Changes to a minibinder against ribosomal protein bL21

The starting design was a helical minibinder of 91 residues, set against large ribosomal subunit protein bL21 from Planctomycetota. Everything said here about structure and binding comes from computed predictions, not measurements.

Target sequence: MYAIICDGGRQFKVEKDQLLDIDYRDTAETGDKIEFDRVLAIGGDAGLKLGQPTVSGAKVTASVVGLEKGEKIYIQKYRRRKNYDVRTGHRQKYTRIKIESIDG

Starting design: GLSEKDFWALIAFLALDGSYDKRKNILTIIVSKKDAEMIRREYSGMFRYFKLKKISDKEYRLTTSKKSLIEKVFRKIRQEGYFGVAEKINQ

Predicted structure:
């Protein structure tokens, strides 16, 4: 059984017990519950349910595992008057979640 | 054009396993045999735009080169903010 959920303009195919990295939520702490009520599809042995755009009454529940950081990238800055290069390290933050249930 | 029902089904299938070949202007979705039969039966408005090809015992390929459909799909993806779908299919 799987679902397609929508979060922050992104779509994810998810299954129960799957770990998923979503856009960072600064208020989310380990153990917190997240509910996704924008479910575009639910698939499984009983067949595929498709939304128009969302499957009515469908919900995916997840728990927050913690913070994850992506690969470090360097952000290059150019100061014309001083004619020097400035590089700033950056790692994109994500909230790691575990899919607990798919209801629909 | 597509009905709203058929359009949203197409978006869901693109999110599941879609791809776009920019050079050939071909939109592809990969589906199970069960899902291909359901699309043919229940989403015939969508299905009529696609060519169906079996790729294995479990997987079927639906492809379309209909330029007007592909343009409407990308326009609607942008309007609705489905950036994840756009990123996925342009890989």
């Amino acid at each position: 059984m799987y679902a397609i959920i929508c979060d922050g303009g992104r779509q994810f195919k998810v299954e129960k017990d799957q770990l998923l990295d979503i856009d960072y939520r600064d208020t989310a702490e380990t153990g917190d519950k997240i509910e996704f009520d924008r479910v575009l599809a639910i698939g499984g042995d009983a067949g595929l349910k498709l939304g128009q755009p969302t499957v009515s009454g469908a919900k995916v529940t997840a728990s927050v595992v913690g913070l994850e950081k992506g690969e470090k990238i360097y952000i290059q800055k150019y100061r014309r008057r001083k004619n020097y290069d400035v590089r700033t390290g950056h790692r994109q933050k994500y909230t790691r979640i575990k899919i607990e249930s798919i209801d629909g | 054009g597509l009905s709203e029902k058929d359009f949203w089904a197409l978006i869901a299938f693109l999110a599941l396993d879609g791809s776009y070949d920019k050079r050939k202007n071909i939109l592809t979705i990969i589906v199970s045999k069960k899902d291909a039969e359901m699309i043919r039966r229940e989403y015939s408005g969508m299905f009529r735009y696609f060519k169906l090809k079996k790729i294995s015992d479990k997987e079927y390929r639906l492809t379309t080169s209909k330029k007007s459909l592909i343009e409407k799909v990308f326009r609607k993806i942008r309007q609705e903010g489905y950036f994840g779908v756009a990123e996925k299919i342009n890989q």

Binder helix 1 lay across the target's strands, with Phe13 on target Leu48 and Leu50, Ala15 on Ile4, and Leu16 against Tyr2, Ile4 and Lys13. Its Lys5 and Trp8 reached the target loop around Gln52. From helix 2, Lys34 hydrogen-bonded to the backbone of target Asp45 and Met38 met Leu48, while binder Tyr43 leaned on Leu50. In helix 5, Phe83 and Gly84 made backbone bonds with target Gly9, and Glu87 formed a salt bridge with Arg10. Binder Tyr82 and Val85 rested against target Gln11.

Each mutant was compared with its parent, the best design up to that point.

1. Phe13Leu rendered the binder much more potent in the prediction. The ring had touched target Leu48 and Leu50, whereas leucine kept only Leu50. New contacts formed around it: binder Ala9 with target Leu50, Leu16 with Ala41, and Asp35 with Leu48. The smaller side chain probably let its neighbours settle onto this hydrophobic patch. This mutant became the parent.

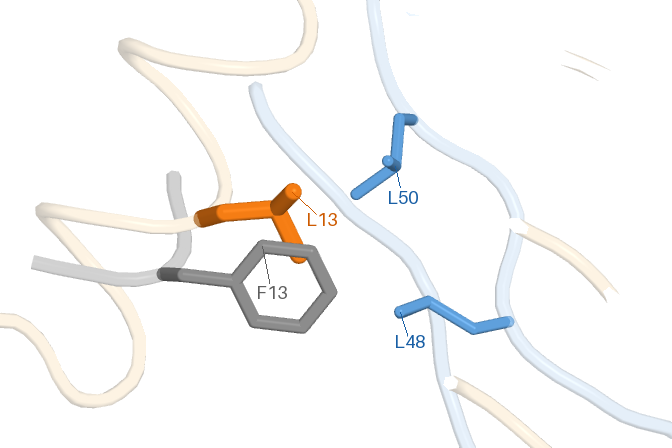
Phe13Leu beside target Leu48 and Leu50, with the old side chain gray, the new one orange and target residues blue. These views use one predicted model apiece and draw its polar contacts as dashes; the text goes by what most predictions agree on, which may be fewer bonds.

2. For Phe83Tyr with Ala86Ile, the computed outcome was positive for binding. Tyr83 kept the backbone bond to target Gly9, and position 86 had no lasting contact with the target either before or after. The contacts did not explain the gain, and neither change could be credited alone. Both were carried forward.

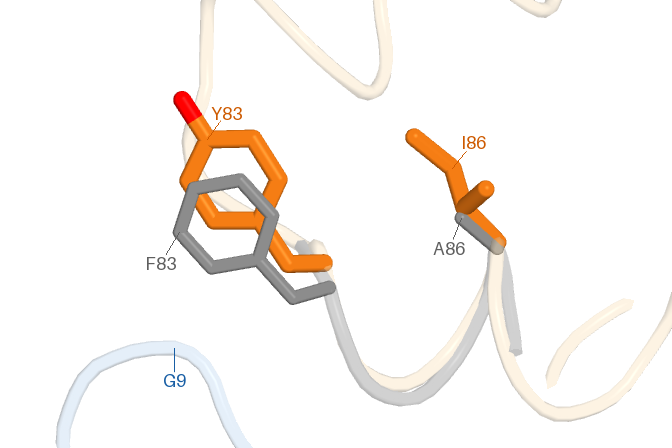
Phe83Tyr and Ala86Ile, with target Gly9.

3. With Ala9Ile and Lys34Arg, predicted binding worsened sharply. Ile9 kept target Leu50 and added Gln52, while Arg34 kept the Asp45 backbone bond and also reached Gly44 and Gly47. Binder Tyr43, however, lost Leu50. The branched isoleucine may have crowded that spot, though the arginine could share the blame.

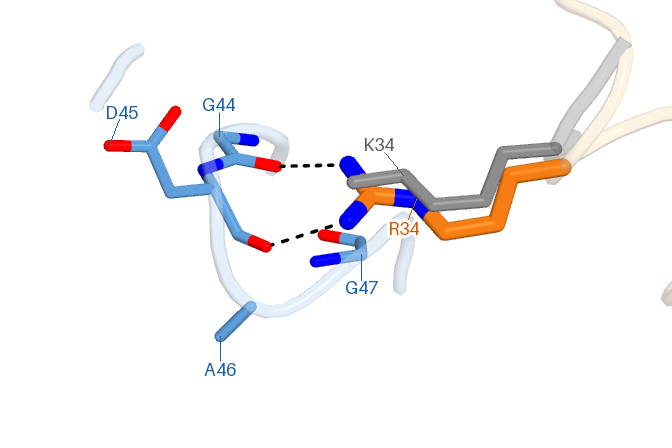
Lys34Arg beside target Gly44, Asp45, Ala46 and Gly47.

4. Predicted binding strength for Val85Gln seemed lower than for the parent. Valine had rested on target Gln11 and bonded to it through its own backbone, but glutamine found no stable partner. The binder moved, bringing Trp8 to target Leu40, Ile11 to Gln11 and Ala15 to Ile4. Trp8 left target Gln52, Lys34 left Asp45 and Met38 left Leu48. In this setting the new contacts apparently did not repay the losses.

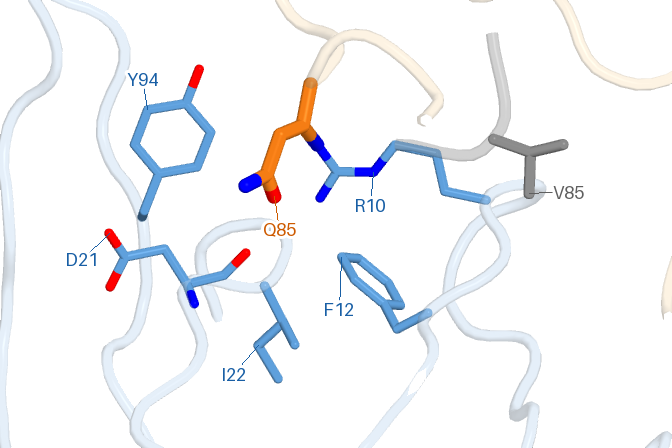
Val85Gln with target Arg10, Phe12, Asp21, Ile22 and Tyr94, the parent overlaid on the mutant's pose.

5. With Tyr83Lys and Glu87Leu applied, binding was predicted to be reduced. The backbone bond to target Gly9 and the salt bridge to Arg10 both disappeared, and the binder moved much as in the previous mutant. Removing an acid and adding a base near an arginine is a plausible penalty, although the two changes were not separated.

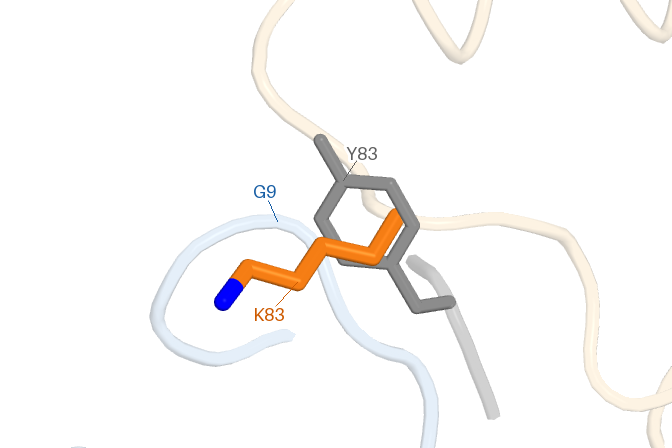
Tyr83Lys near target Gly9, the parent overlaid on the mutant's pose.

6. Computationally, the binder carrying Tyr82Asn and Gly84His bound very unfavorably compared with the parent. Tyr82 had lain against target Gln11 and Leu40; asparagine instead touched Arg10 and hydrogen-bonded to Gln11. His84 also met Arg10 but lacked the glycine's bonds to Gly9 and Gln11. The binder repositioned, and Tyr83 lost its Gly9 bond too. That broken backbone pairing seemed the likeliest cost.

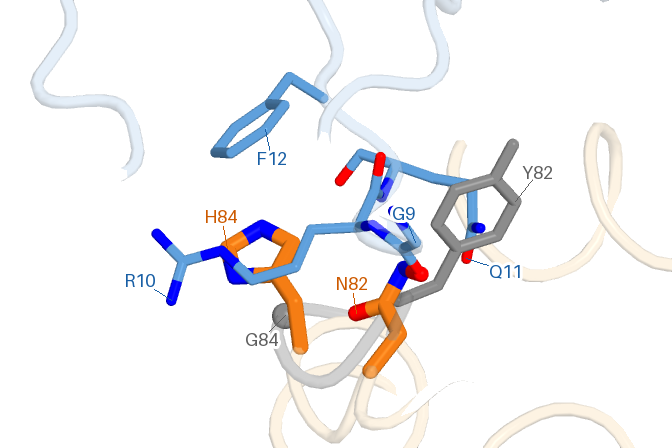
Tyr82Asn and Gly84His with target Gly9, Arg10, Gln11 and Phe12, the parent overlaid on the mutant's pose.

7. Tyr82Leu with Val85Gln made the binder more potent in the model. Leu82 only grazed target Gly9 and Gln11, and this time Gln85 hydrogen-bonded to Gln11. The binder settled differently, with Trp8 on target Leu40, Ile11 on Gln11 and Asp35 bonded to the Leu48 backbone. Trp8 gave up target Gln52, Ala9 eased off Leu50 and Leu16 left Leu48. Since Val85Gln alone had hurt this same parent, replacing the bulky tyrosine presumably made room for an arrangement in which glutamine was useful. This mutant became the parent.

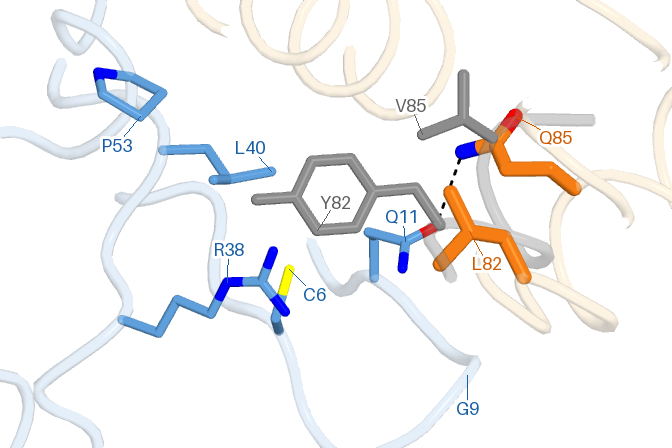
Tyr82Leu and Val85Gln with target Cys6, Gly9, Gln11, Arg38, Leu40 and Pro53.

8. The computed outcome of Ala9Tyr was strongly negative for binding. Alanine had just brushed target Leu50, and with tyrosine the binder could not be placed reliably, so no new contacts could be read. Together with the Ile9 mutant, this suggested there was little room at the position.

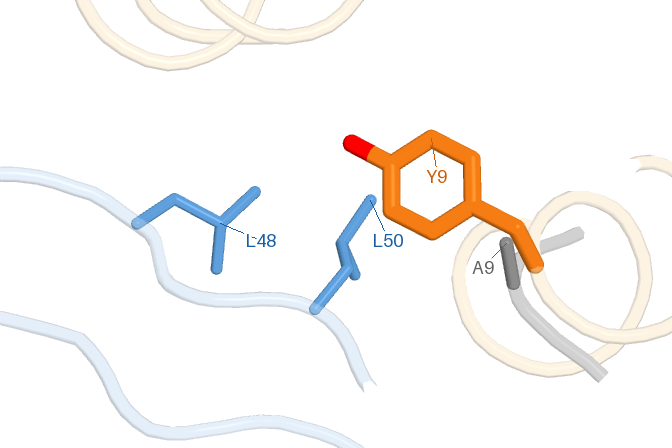
Ala9Tyr near target Leu48 and Leu50, the mutant overlaid on the parent's pose.

9. Modelled binding with Glu4Lys and Tyr83Phe worsened greatly. Glu4 had only skimmed target Pro53, and lysine made no lasting contact. In this parent Tyr83 lay against target Gly9 and Arg10 and hydrogen-bonded to Asp23; phenylalanine kept just the Gly9 backbone bond. The Trp8, Ile11 and Asp35 contacts gained in mutant 7 vanished, and some older ones returned. The tyrosine hydroxyl may have held the newer arrangement in place, though the charge reversal at position 4 could also have mattered.

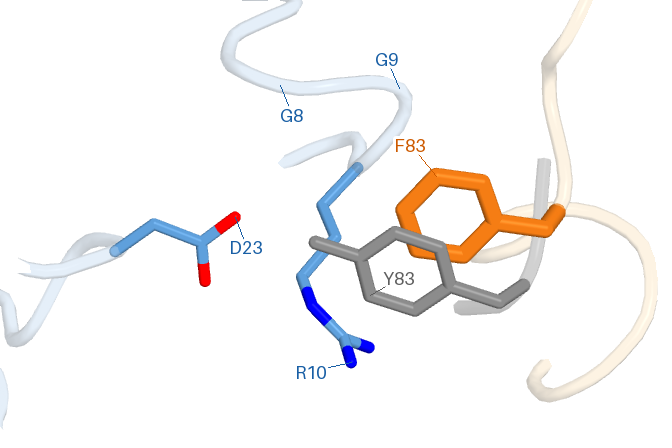
Tyr83Phe beside target Gly8, Gly9, Arg10 and Asp23.

10. Predicted binding strength for Tyr83Phe with Gln85Val seemed far lower than for the parent. Valine recovered its old hold on target Gln11, but Phe83 again missed Asp23 and Arg10, and the same Trp8, Ile11 and Asp35 contacts were lost. The shared pattern pointed to the missing hydroxyl, although Tyr83Phe was never tested alone.

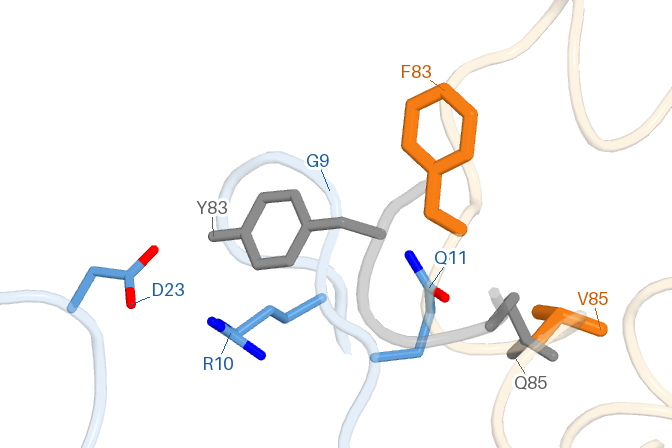
Tyr83Phe and Gln85Val with target Gly9, Arg10, Gln11 and Asp23.

11. With Ala15Phe applied, binding was expected to be reduced. Alanine had lightly touched target Ile4 and Gln11, whereas the ring pressed against both, as well as Phe12 and Lys13. The contacts did not account for the decline. Perhaps the ring fitted awkwardly or covered polar groups without offering them partners.

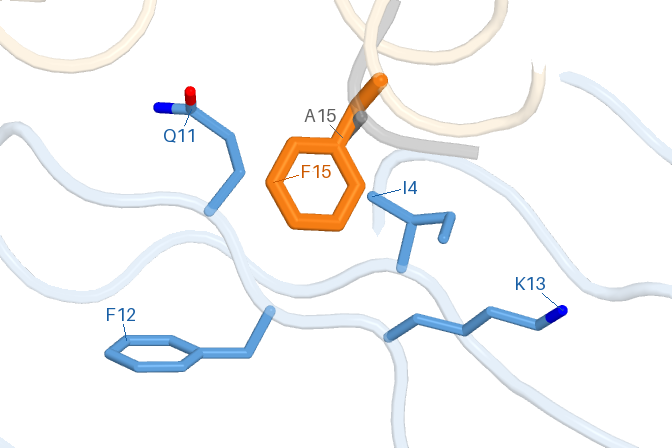
Ala15Phe against target Ile4, Gln11, Phe12 and Lys13.

12. In the computation, the Gly84Trp mutant bound unfavorably compared with the parent. Tryptophan lost the backbone bond to target Gly9 and found nothing in exchange. Binder Leu82 moved onto Gly9, but Tyr83 lost its bond to target Asp23 and Glu87 its salt bridge to Arg10. As with histidine, a side chain here probably obstructed the close approach that glycine allowed.

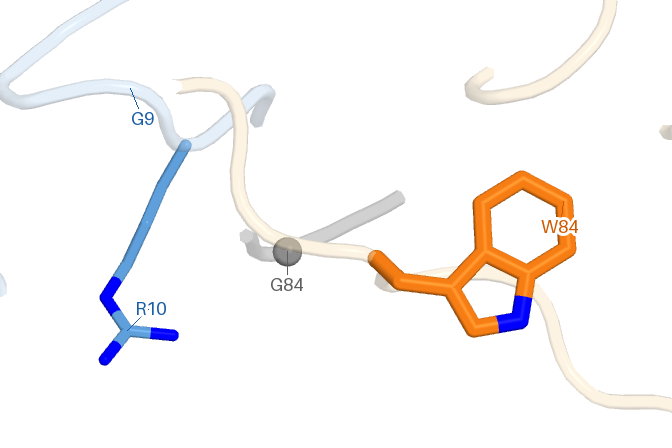
Gly84Trp near target Gly9 and Arg10.

13. Trp8Tyr with Leu16Met left the binder less potent in the prediction. The smaller ring kept target Leu40 and Pro53 but no longer reached Arg38. Methionine kept target Tyr2 and Ile4 while trading Lys13 for Leu48, and binder Ile39 lost Leu50. Both changes preserved the general chemistry, so shape may have been the issue at either site.

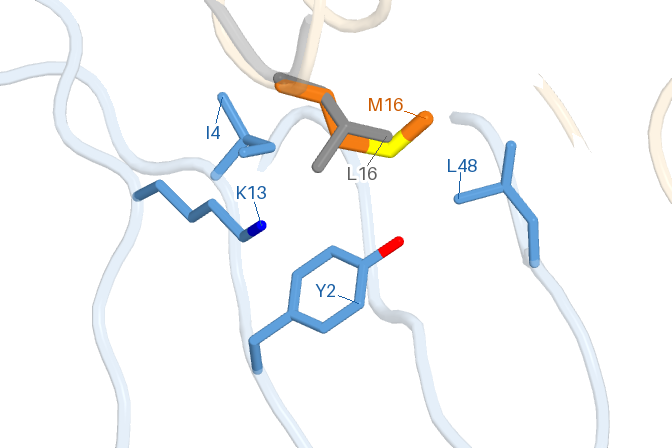
Leu16Met with target Tyr2, Ile4, Lys13 and Leu48.

14. For Leu13Val with Tyr83Gln, the computed outcome was negative for binding. Valine still reached target Leu50. Gln83 kept the Gly9 backbone bond and the Arg10 contact but did not bond to Asp23, and binder Gly84 lost its own bond to Gly9. The visible losses clustered around position 83, although the shorter valine may have contributed.

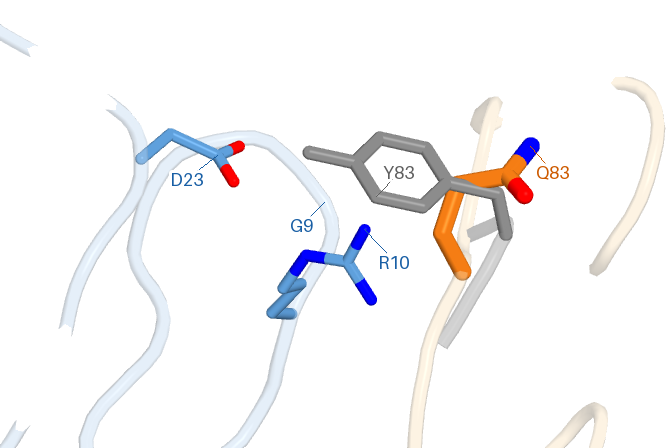
Tyr83Gln beside target Gly9, Arg10 and Asp23.

15. With Leu13Pro and Ile39Phe, predicted binding worsened severely. Proline lost target Leu50, while Phe39 kept it and added Leu48. Binder Ile11 left target Gln11, Ala12 left Leu40, and Tyr43 lost its bond to the Leu50 backbone. Proline lacks the amide hydrogen a helix needs and may have distorted helix 1, but crowding by the new ring was also possible.

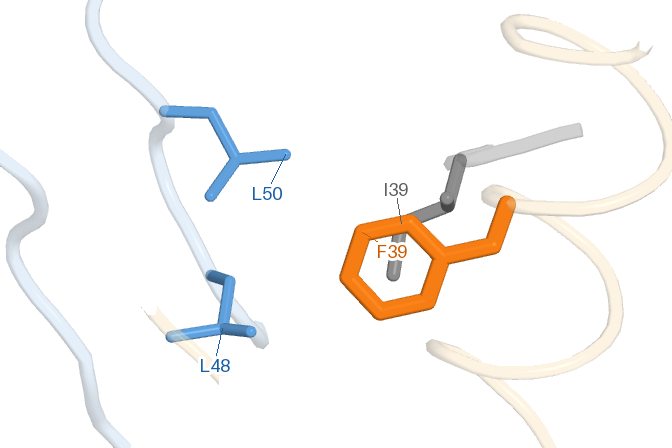
Ile39Phe against target Leu48 and Leu50.

16. Modelled binding strength for Leu16Phe with Tyr83Gln seemed much lower than for the parent. Phe16 kept target Tyr2 and Lys13 but lost Ile4, which binder Ala12 now touched. Gln83 again missed target Asp23, and Gly84 again lost Gly9. The fall was steeper than in mutant 14, hinting that a ring suited position 16 poorly, though that mutant had also carried Val13.

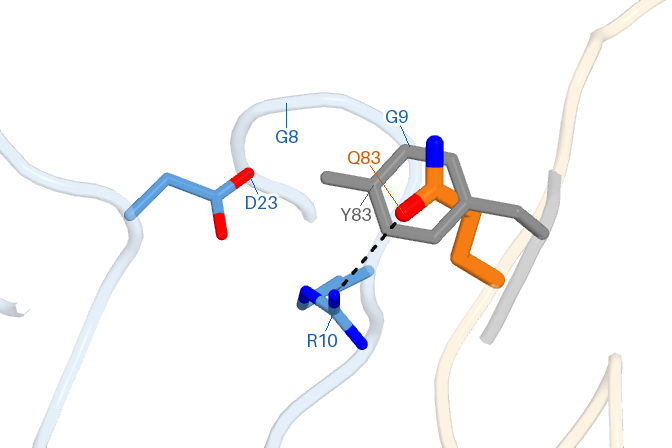
Tyr83Gln with target Gly8, Gly9, Arg10 and Asp23.

17. With Leu82Val applied, predicted binding was greatly reduced. Valine engaged the target more directly than leucine had, resting on Gln11 and making a backbone bond with Gly9. But Tyr83 lost its own Gly9 bond, and further away Asp35 lost its bond to target Leu48 and Ile39 left Leu50. New contacts from Ala15 to target Ile4 and Leu16 to Leu48 did not compensate. Branching next to the backbone may have altered the loop and pulled the pairing out of register.

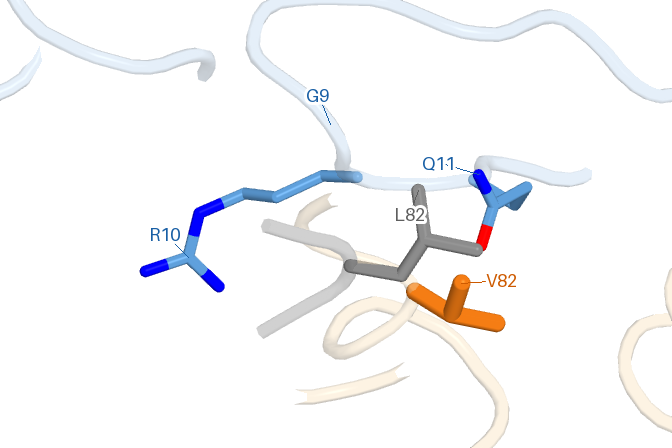
Leu82Val with target Gly9, Arg10 and Gln11, the parent overlaid on the mutant's pose.

The best design overall was mutant 7, carrying Phe13Leu, Tyr82Leu, Phe83Tyr, Val85Gln and Ala86Ile. Its interface was modelled with confidence, and it was predicted to bind far better than the starting design.

Final design: GLSEKDFWALIALLALDGSYDKRKNILTIIVSKKDAEMIRREYSGMFRYFKLKKISDKEYRLTTSKKSLIEKVFRKIRQEGLYGQIEKINQ

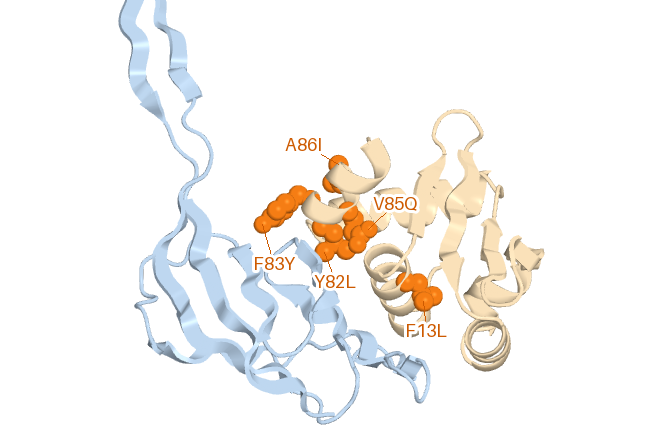
The whole final complex, with the target pale blue, the binder pale orange and side chains that differ from the start as orange spheres.

The predictions favored a binder that held this target in two ways. The first was a closely fitted, largely hydrophobic face. Binder Leu13, Ile39 and Tyr43 gathered around target Leu50, Leu16 covered Tyr2, Ile4 and Lys13, and Trp8 spanned Arg38, Leu40 and Pro53. Binder Lys34, Asp35 and Tyr43 edged this face with hydrogen bonds to the target backbone. Leucine was preferred to phenylalanine at position 13, and alanine to larger residues at 9 and 15.

The second was a polar grip around target Gly9. Here the predictions favored glycine at binder position 84 for backbone pairing, tyrosine at 83 to reach target Asp23, and an acid at 87 facing Arg10, though the evidence for the last two came from paired changes. Glutamine at 85, bonded to target Gln11, was favored alongside leucine at 82 but not alongside tyrosine. They argued for avoiding bulk at binder positions 9, 15 and 84, valine at 82, and probably proline in helix 1. Extra contacts at one position were repeatedly a poor bargain when others slipped as a result.